# Antibody Fv variants against a TubC docking domain protein

The target is a TubC N-terminal docking domain-containing protein from Burkholderiaceae.

Target sequence: MTPLEIWIECRRSGITLIVDGDRFTWRGPQDAADRLLPAMRANRVALRECARELNGLPIEDGPFLPWGPYMTPELVKQWQRELYDAVTELARLERWPDEFYDHVVLCIERQPLSTLRPDLTHFTERLAAARASIKAENRNEQH

Starting Fv, numbered sequentially along each chain: VH: QVQLKQSGPGLVQPSQSLSITCTVSGFSLTQNVVHWVRQSPGKGLEWLGVILEDDKTKYNTPFTSRLSINKDNSKSQVFFKMNSLQSNDTAIYYCARAPPLSFPDLDYWGQGTLVTVSA VL: DILLTQSPVILSVSPGERVSFSCRASQSIYTNLHWYQQRTNGSPRLLIKYATFLESGIPSRFSGSGSGTDFTLSINSVESEDIADYYCQQGQKFPFTFGAGTKLELK

Computed backbone of the complex, before any changes:
């Protein structure tokens, strides 16, 4: 489960995630906690940062972020998919080592939500520049 | 809020081992890679290796036989160990992180650990 | 290994002048070049990532350009706090490598 999926499931199950500085605790029904604790423990630091961004926001409208519109699970998955596609093509064009590509892909599902839109912009700009370089080279070869 | 704090000995005798602990805060070792870099008058800045979120490592070739990087995600600590030190290993040793969705750009660095290998 | 050659070794300028730092790679690294500032007794500080992207918190007087093998860091109006050593670093291939640095000093 991704940190966002864990946070959503906690909210839907009546579990409140509590963030106070570096402290991270929970309150709620024990049966839900017993089901979710393995995932929460495995993702403790990432989930704390996710909860820091999302606590206090309505789940049905998605989280409100200071830089953008309402965020829903569907919109997050859409942006993650767009970011994955941009990263994959850029890695192919720039011949990334496998370790770089694998790390970046893993981060897409685990990054703070506040960075998702800026990162999509960053990789889209790099991808556009890489494609422009290839087109310029091809035109020179034809002439 | 992102910090990397280093500890470990500053003076080491020849043939001994160096151990440095890098304690991180403000980010997760499950989402970030941590690199080690040293700086010496003779070779300048020199990349030593990296530990990934899944505990896999990559080392600079001259160090593969004597360098070991490990971490404990729950303690937010990265452990650097290098064996068989010689005088040319005298340097400032840094831990540094790459941000999420990046690998090579080192946005936050530890304060450095000066390691002197005496004759 | 990819060699990064920085020039000049020393830049001496007056406050308010524009200054440029050169970094040349021994083979194409696309845009995978990063610039660092290091003040006396300090740790390296990331200024520019991926050749042209200004790191958050870095003054807008800093800029980067280039791709492939030739890269430039520029300060459009040097301030006294900019006295430092400046390093380029490639992240295209293992092992990562750094240039030897350029020292910026005021006249």
């Amino acid at each position: 489960m991704t940190p966002l999926e864990i946070w959503i499931e906690c909210r839907r199950s009546g579990i409140t995630l509590i963030v106070d500085g570096d402290r991270f605790t929970w309150r709620g029904p024990q049966d839900a906690a017993d089901r979710l604790l393995p995932a929460m423990r495995a993702n403790r630091v990432a989930l704390r940062e996710c909860a820091r961004e999302l606590n206090g926001l309505p789940i049905e409208d998605g989280p409100f972020l200071p830089w953008g519109p309402y965020m829903t699970p569907e919109l997050v998955k859409q942006w993650q998919r767009e970011l994955y596609d941009a990263v994959t093509e850029l890695a192919r064009l720039e011949r990334w080592p496998d370790e770089f590509y694998d790390h970046v892909v893993l981060c897409i599902e685990r990054q703070p939500l506040s960075t998702l839109r800026p990162d999509l912009t960053h990789f889209t700009e790099r991808l556009a520049a890489a494609r422009a370089s290839i087109k310029a080279e091809n035109r020179n070869e034809q002439h | 809020q992102v910090q990397l704090k280093q500890s470990g000995p500053g003076l080491v005798q020849p043939s001994q081992s160096l151990s440095i602990t890098c304690t991180v805060s403000g980010f997760s070792l499950t989402q970030n890679v941590v690199h080690w870099v040293r700086q010496s008058p003779g070779k300048g800045l020199e990349w030593l290796g990296v530990i990934l979120e899944d505990d896999k490592t990559k080392y600079n070739t001259p160090f593969t036989s004597r360098l070991s990087i490990n971490k404990d995600n729950s303690k937010s600590q990265v452990f650097f160990k290098m064996n068989s030190l010689q005088s040319n290993d005298t340097a400032i040793y840094y831990c540094a992180r790459a941000p999420p969705l990046s690998f090579p750009d080192l946005d936050y660095w530890g304060q450095g650990t000066l390691v002197t290998v005496s004759a | 290994d990819i060699l990064l050659t920085q020039s000049p070794v020393i830049l001496s300028v007056s406050p308010g002048e524009r200054v440029s730092f050169s970094c040349r790679a021994s083979q194409s690294i696309y845009t995978n070049l990063h610039w660092y500032q290091q003040r006396t007794n300090g740790s390296p500080r990331l200024l520019i990532k991926y050749a042209t992207f200004l790191e958050s918190g870095i003054p807008s007087r800093f800029s980067g350009s280039g791709s492939g093998t030739d890269f430039t860091l520029s300060i459009n109006s040097v301030e006294s706090e900019d006295i430092a050593d400046y390093y380029c670093q490639q992240g295209q291939k293992f092992p990562f490598t750094f240039g030897a640095g350029t020292k910026l000093e005021l006249k």

All structures and outcomes here are computed predictions, and none has been tested experimentally.

## VH P100A

Replacing VH P100 with alanine leaves predicted affinity about the same. The proline, in CDR-H3, only grazes target C107, while the alanine makes a backbone hydrogen bond to target H103. VL S67 also gains a hydrogen bond to target S133. These contacts bring no net benefit, and the starting design remains the running best.

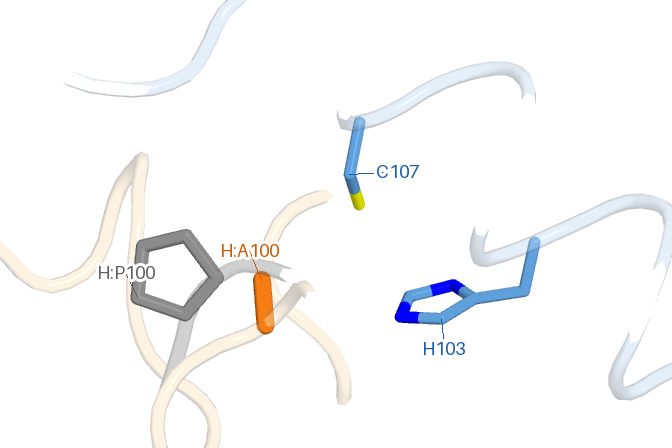
VH P100A near target H103 and C107, with the old side chain in gray, the new one in orange and target residues in blue. These views use one predicted model apiece and draw its polar contacts as dashes; the text counts only contacts that most of the models share.

## VH L101F + VL T31M

This pair is predicted to bind far more weakly, and no reliable complex emerges. VH L101 in CDR-H3 ordinarily nestles among target L83, V104, C107, I108, Q111 and F123, whereas VL T31 in CDR-L1 just brushes target E94 and R126. A rigid aromatic ring may overfill the leucine's largely nonpolar pocket, but the methionine could also contribute. Neither is kept.

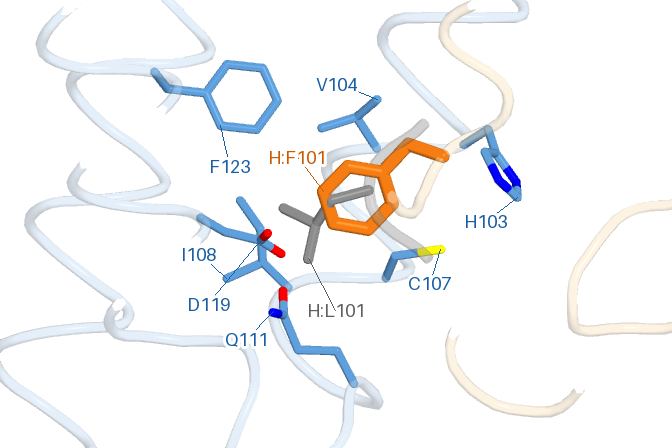
VH L101F with target H103, V104, C107, I108, Q111, D119 and F123.

## VL Q92R

With VL Q92R, predicted affinity decreases sharply. The glutamine, in CDR-L3, hydrogen-bonds to the backbone of target E94, and the arginine variant has no dependable pose. Arginine can also donate hydrogen bonds, so the contacts do not explain the loss. The running best keeps glutamine.

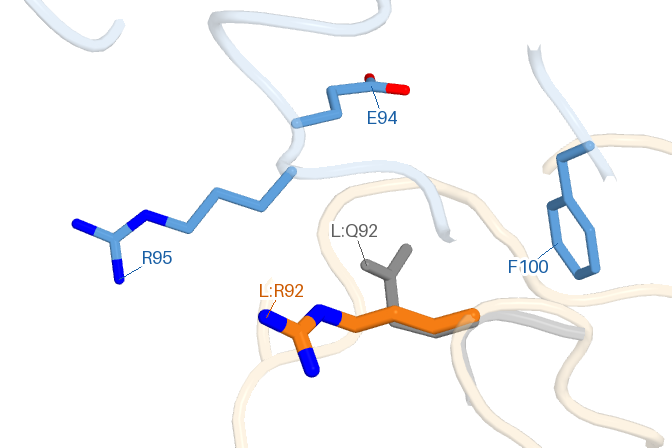
VL Q92R laid onto the earlier design's pose, beside target E94, R95 and F100.

## VL F53L

VL F53L is expected to bind about as well as the running best. The CDR-L2 phenylalanine rests against target H122, E125 and R126, which the smaller leucine scarcely reaches. Meanwhile, VL S67 and VL Q92 gain hydrogen bonds to target S133 and the target R95 backbone, respectively, perhaps compensating. Phenylalanine stays.

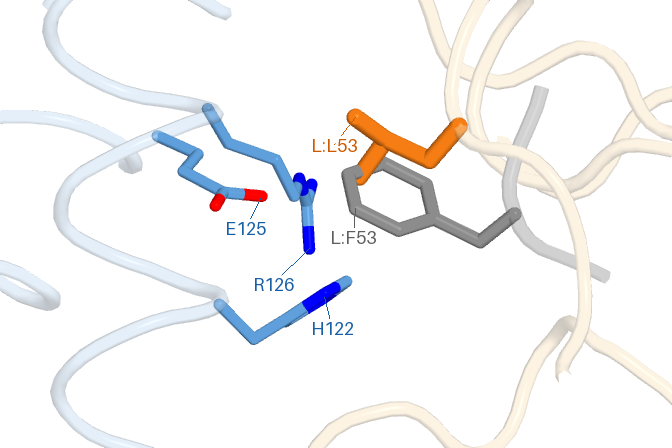
VL F53L beside target H122, E125 and R126.

## VH F103P

Proline at VH 103 is predicted to weaken binding severely. The original CDR-H3 phenylalanine lies against target F100 and H103, and without it no convincing arrangement is found. Proline removes the aromatic surface and restricts the loop backbone, and either effect could be responsible. The replacement is discarded.

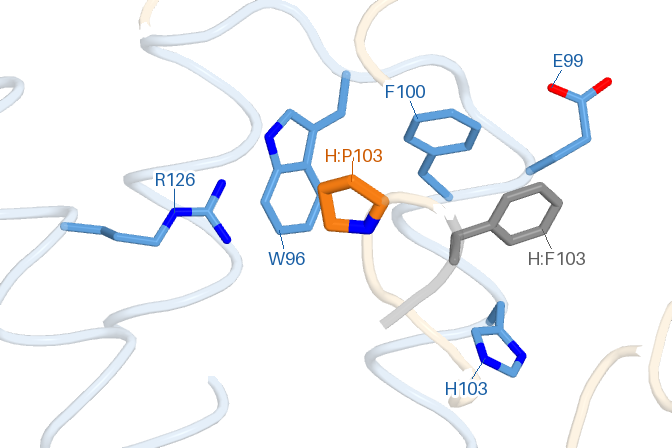
VH F103P laid onto the earlier design's pose, with target W96, E99, F100, H103 and R126.

## VH N32L

VH N32L is expected to be a much weaker binder. The CDR-H1 asparagine makes only glancing contact with target H103, yet the leucine variant cannot be placed with confidence. So small a contact does not explain the result, though the asparagine might support the loop's shape. It is retained.

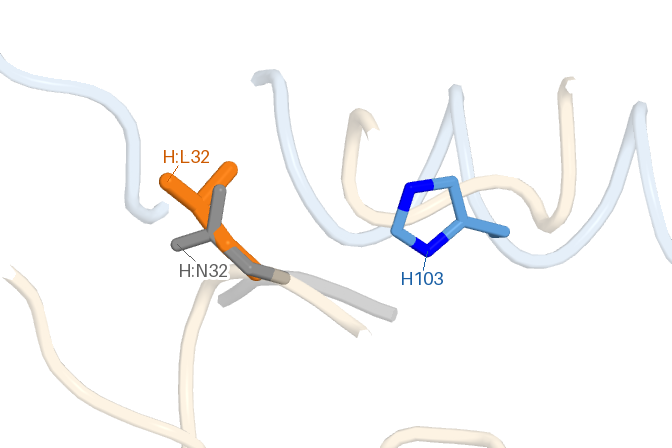
VH N32L laid onto the earlier design's pose, near target H103.

## VH F103K + VL G91L

Together, these replacements are far inferior by the score. Lysine puts a charge where VH F103 meets the rings of target F100 and H103. Leucine adds bulk in CDR-L3, where VL G91 sits just within reach of target F100. No reliable pose results. The effects cannot be separated, although both variants lacking VH F103 fare badly, consistent with a need for its ring. Both replacements are dropped.

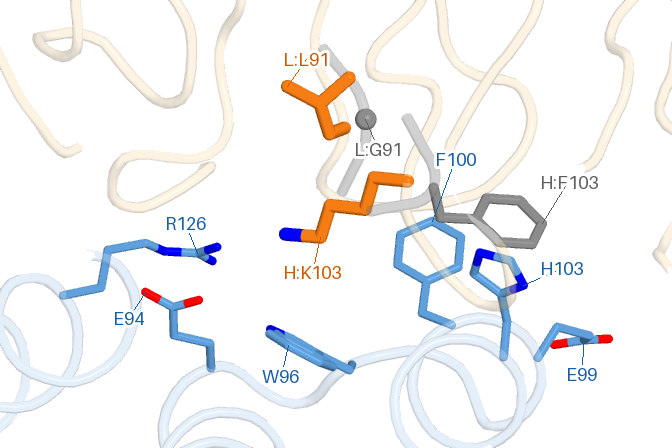
VH F103K + VL G91L laid onto the earlier design's pose, with target E94, W96, E99, F100, H103 and R126.

## VH P99R

Predicted affinity increases with VH P99R. The CDR-H3 proline hardly touches target H103, whereas arginine reaches across to pack against target T115 and form a salt bridge with target D119. Pairing a long, positive side chain with this carboxylate probably drives the gain. VL N32 and VL Q92 also acquire hydrogen bonds to target E94 and the target R95 backbone, respectively, while VH L101 loses contact with target I108. This variant becomes the running best.

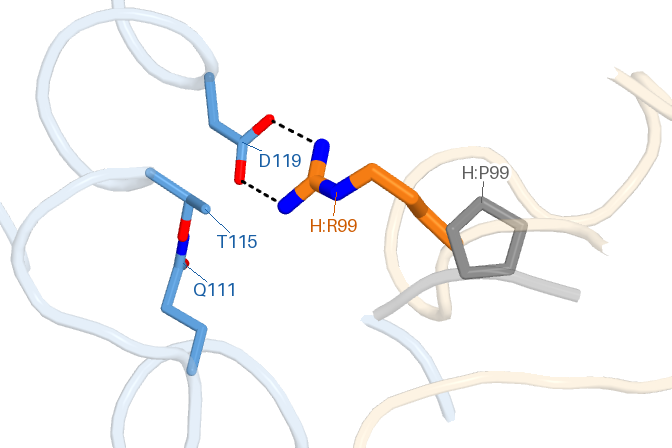
VH P99R with target Q111, T115 and D119.

## VL Y30F + VL F53D

This variant is predicted to bind much more weakly than the new running best. At VL 30 in CDR-L1, the ring keeps its contact with target E94 but trades target R95 for A130. At VL 53, aspartate gives up packing on target E125 and R126 and merely grazes target H122. Hydrogen bonds from VL T31 to target E94 and from VL Q92 to the target R95 backbone disappear.

Since leucine was tolerated at VL 53, a negative charge near target E125 may matter more than the missing ring, although the lost tyrosine hydroxyl cannot be excluded. Neither replacement is kept.

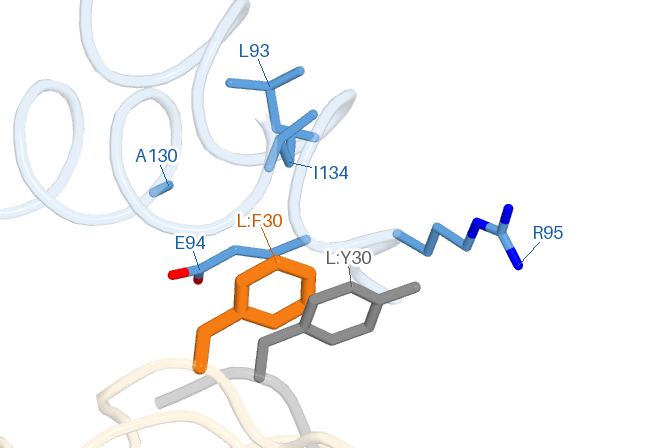
VL Y30F with target L93, E94, R95, A130 and I134.

## VH L52F

VH L52F is predicted to strengthen binding. Both side chains at this CDR-H2 position pack against target H103, but a flat aromatic ring plausibly complements the histidine better than branched leucine does. VH L101 adds contact with target L83, and VH F103 with target V104, while VH P100 loses a backbone hydrogen bond to target H103. The phenylalanine joins VH R99 in the running best.

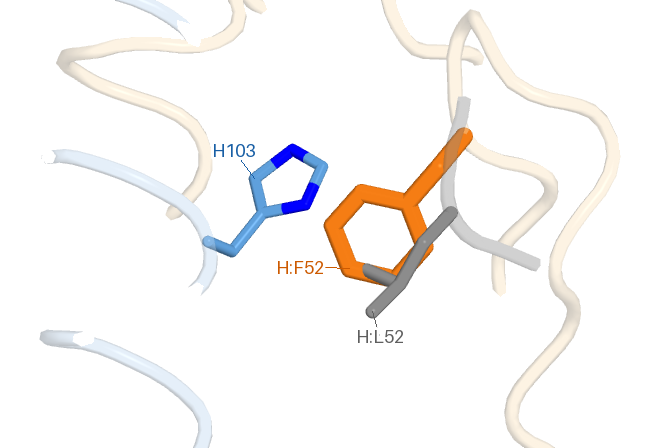
VH L52F against target H103.

## VL F94Y + VL F96Q

Predicted affinity decreases steeply for this CDR-L3 pair. Tyrosine at VL 94 preserves the packing against target E99 and F100, but glutamine at VL 96 makes no lasting contact where phenylalanine touched target F100. VH E53 also loses its hydrogen bond to target H103, although VH L101 regains target I108. Uncovering part of the target's aromatic ring is a plausible cause, though this variant alone cannot establish it. The running best is unchanged.

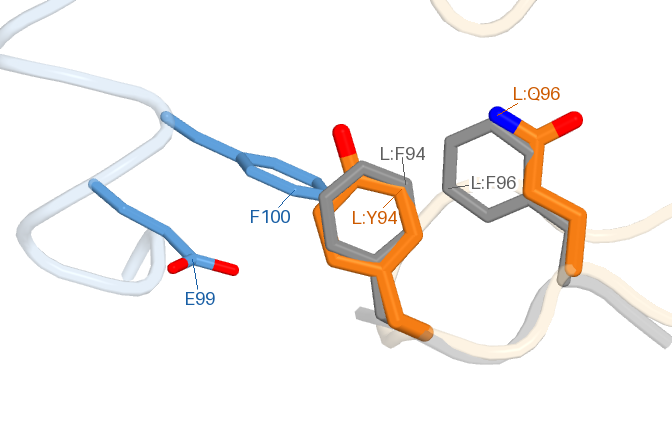
VL F94Y + VL F96Q beside target E99 and F100.

## VH D105S + VL Q92R

The variant carrying VH D105S + VL Q92R is expected to be a stronger binder. Neither aspartate nor serine at VH 105, in CDR-H3, has a persistent target contact. VL R92 hydrogen-bonds to the backbone of target E94 and R95, just as glutamine did, and VH L101 exchanges target L83 for I108.

These contacts offer little explanation. Both replacements make the Fv more positive, which may suit the acidic residues at this site, but neither can take the credit alone. VL Q92R fared very poorly in the starting design, so its effect appears to depend on the surrounding sequence. Both enter the running best.

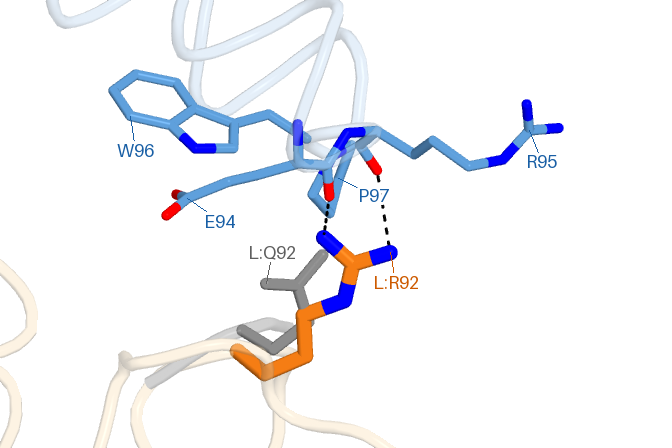
VL Q92R with target E94, R95, W96 and P97.

## VH E53M + VH S102R

These two replacements are predicted to weaken binding greatly. In CDR-H2, methionine trades the glutamate's hydrogen bond to target H103 for packing on target C107 and R110. In CDR-H3, serine only skimmed target H122, while arginine packs against it, hydrogen-bonds to the target P118 backbone and forms a salt bridge with target D119.

Elsewhere, VL T31 loses its hydrogen bond to target E94, and VL F94 loses contact with target F100. The new contacts may come at the expense of more valuable ones, and target D119 already has a partner in VH R99. The pair is set aside.

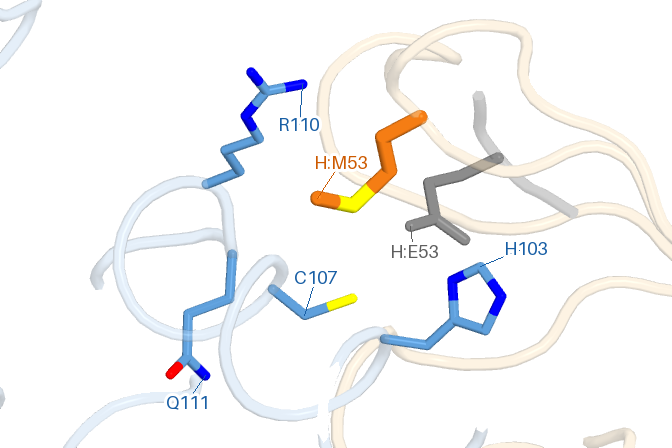
VH E53M with target H103, C107, R110 and Q111.

## VH L101Y

Tyrosine at VH 101 gives what is expected to be a far weaker binder. Leucine here fits among target V104, C107, I108, Q111, D119 and F123, while the tyrosine variant yields no trustworthy pose. As this replacement stands alone, it supports the earlier suspicion that the pocket accommodates aromatic rings poorly. Leucine stays.

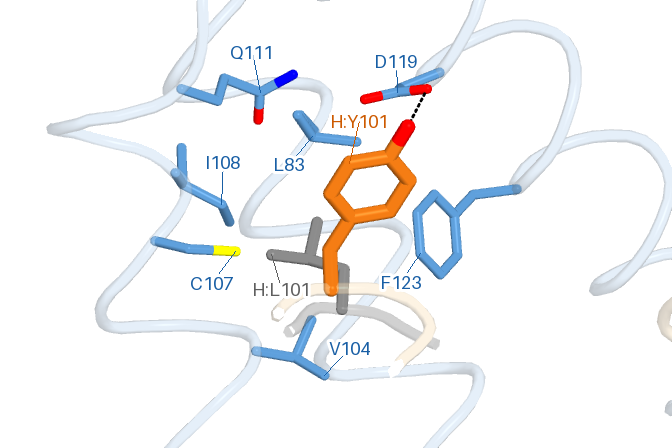
VH L101Y with target L83, V104, C107, I108, Q111, D119 and F123.

## VL Y50F + VL F94Y

Predicted affinity is essentially unchanged by this pair. The CDR-L2 ring at VL 50 still lies against target H122 and R126, and the ring at VL 94 against target E99 and F100. Both sites seem indifferent to a hydroxyl, which points to VL F96Q as the likelier cause of the earlier loss alongside VL F94Y. Neither replacement is adopted.

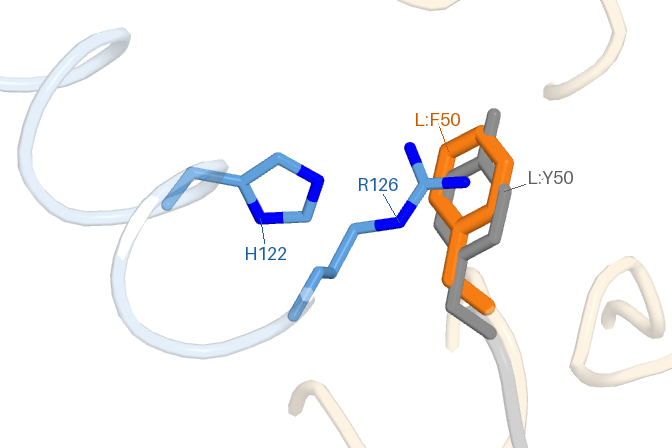
VL Y50F beside target H122 and R126.

## VH F52Y

VH F52Y is about level with the running best by the score. Tyrosine packs against target H103 as phenylalanine does, suggesting that the ring is what counts. VL T31 loses its hydrogen bond to target E94 at no evident cost. Phenylalanine is retained.

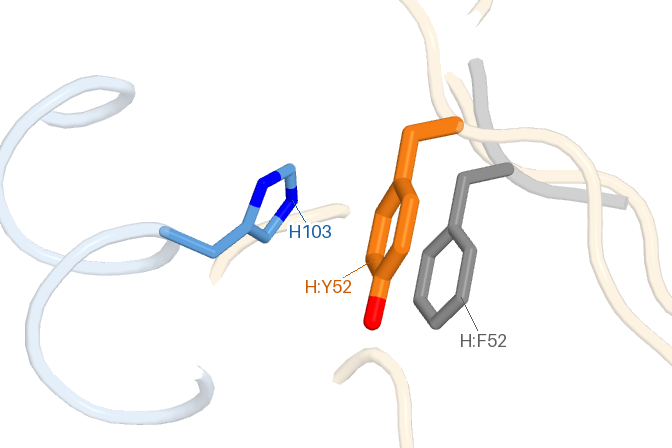
VH F52Y against target H103.

## What the predictions favor

The best design carries VH L52F + VH P99R + VH D105S + VL Q92R. It has a confidently modelled interface and is predicted to bind far more tightly than the starting Fv.

Final sequence: VH: QVQLKQSGPGLVQPSQSLSITCTVSGFSLTQNVVHWVRQSPGKGLEWLGVIFEDDKTKYNTPFTSRLSINKDNSKSQVFFKMNSLQSNDTAIYYCARARPLSFPSLDYWGQGTLVTVSA VL: DILLTQSPVILSVSPGERVSFSCRASQSIYTNLHWYQQRTNGSPRLLIKYATFLESGIPSRFSGSGSGTDFTLSINSVESEDIADYYCQQGRKFPFTFGAGTKLELK

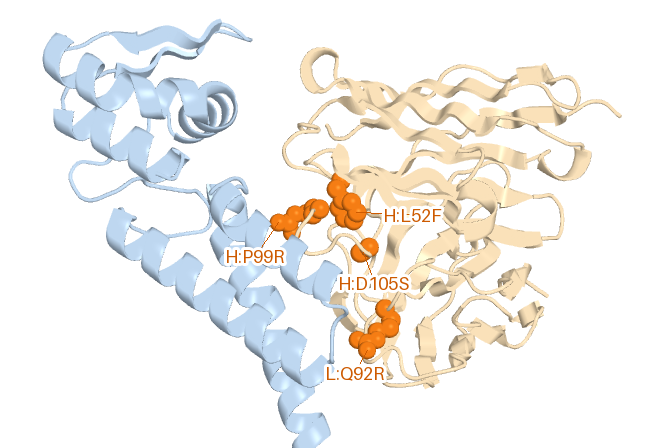
The whole final complex, with the target in pale blue, the Fv in pale orange and the side chains that differ from the start as orange spheres.

The predictions favor leucine at VH 101, in the pocket around target V104, C107, I108 and F123, and aromatic rings at VH 52, VH 103, VL 94 and VL 96 to cover target F100 and H103. Another ring, at VL 50, meets target H122 and R126. Phenylalanine and tyrosine appear interchangeable at VH 52, VL 50 and VL 94.

Among polar contacts, the clearest preference is for arginine at VH 99, opposite target D119. The best design also pairs VH K58 with target E99, and hydrogen-bonds VH E53 to target H103, VH Q31 to the target R110 backbone and VL T31 to target E94. VL R92, bound to the backbone of target E94 and R95, is favored only as tested, with VH S105 in the improved design.

The predictions argue against aromatic bulk at VH 101, proline at VH 103 and leucine at VH 32. Paired replacements also suggest, less certainly, avoiding lysine at VH 103, aspartate at VL 53, glutamine at VL 96 and new contacts that displace established ones.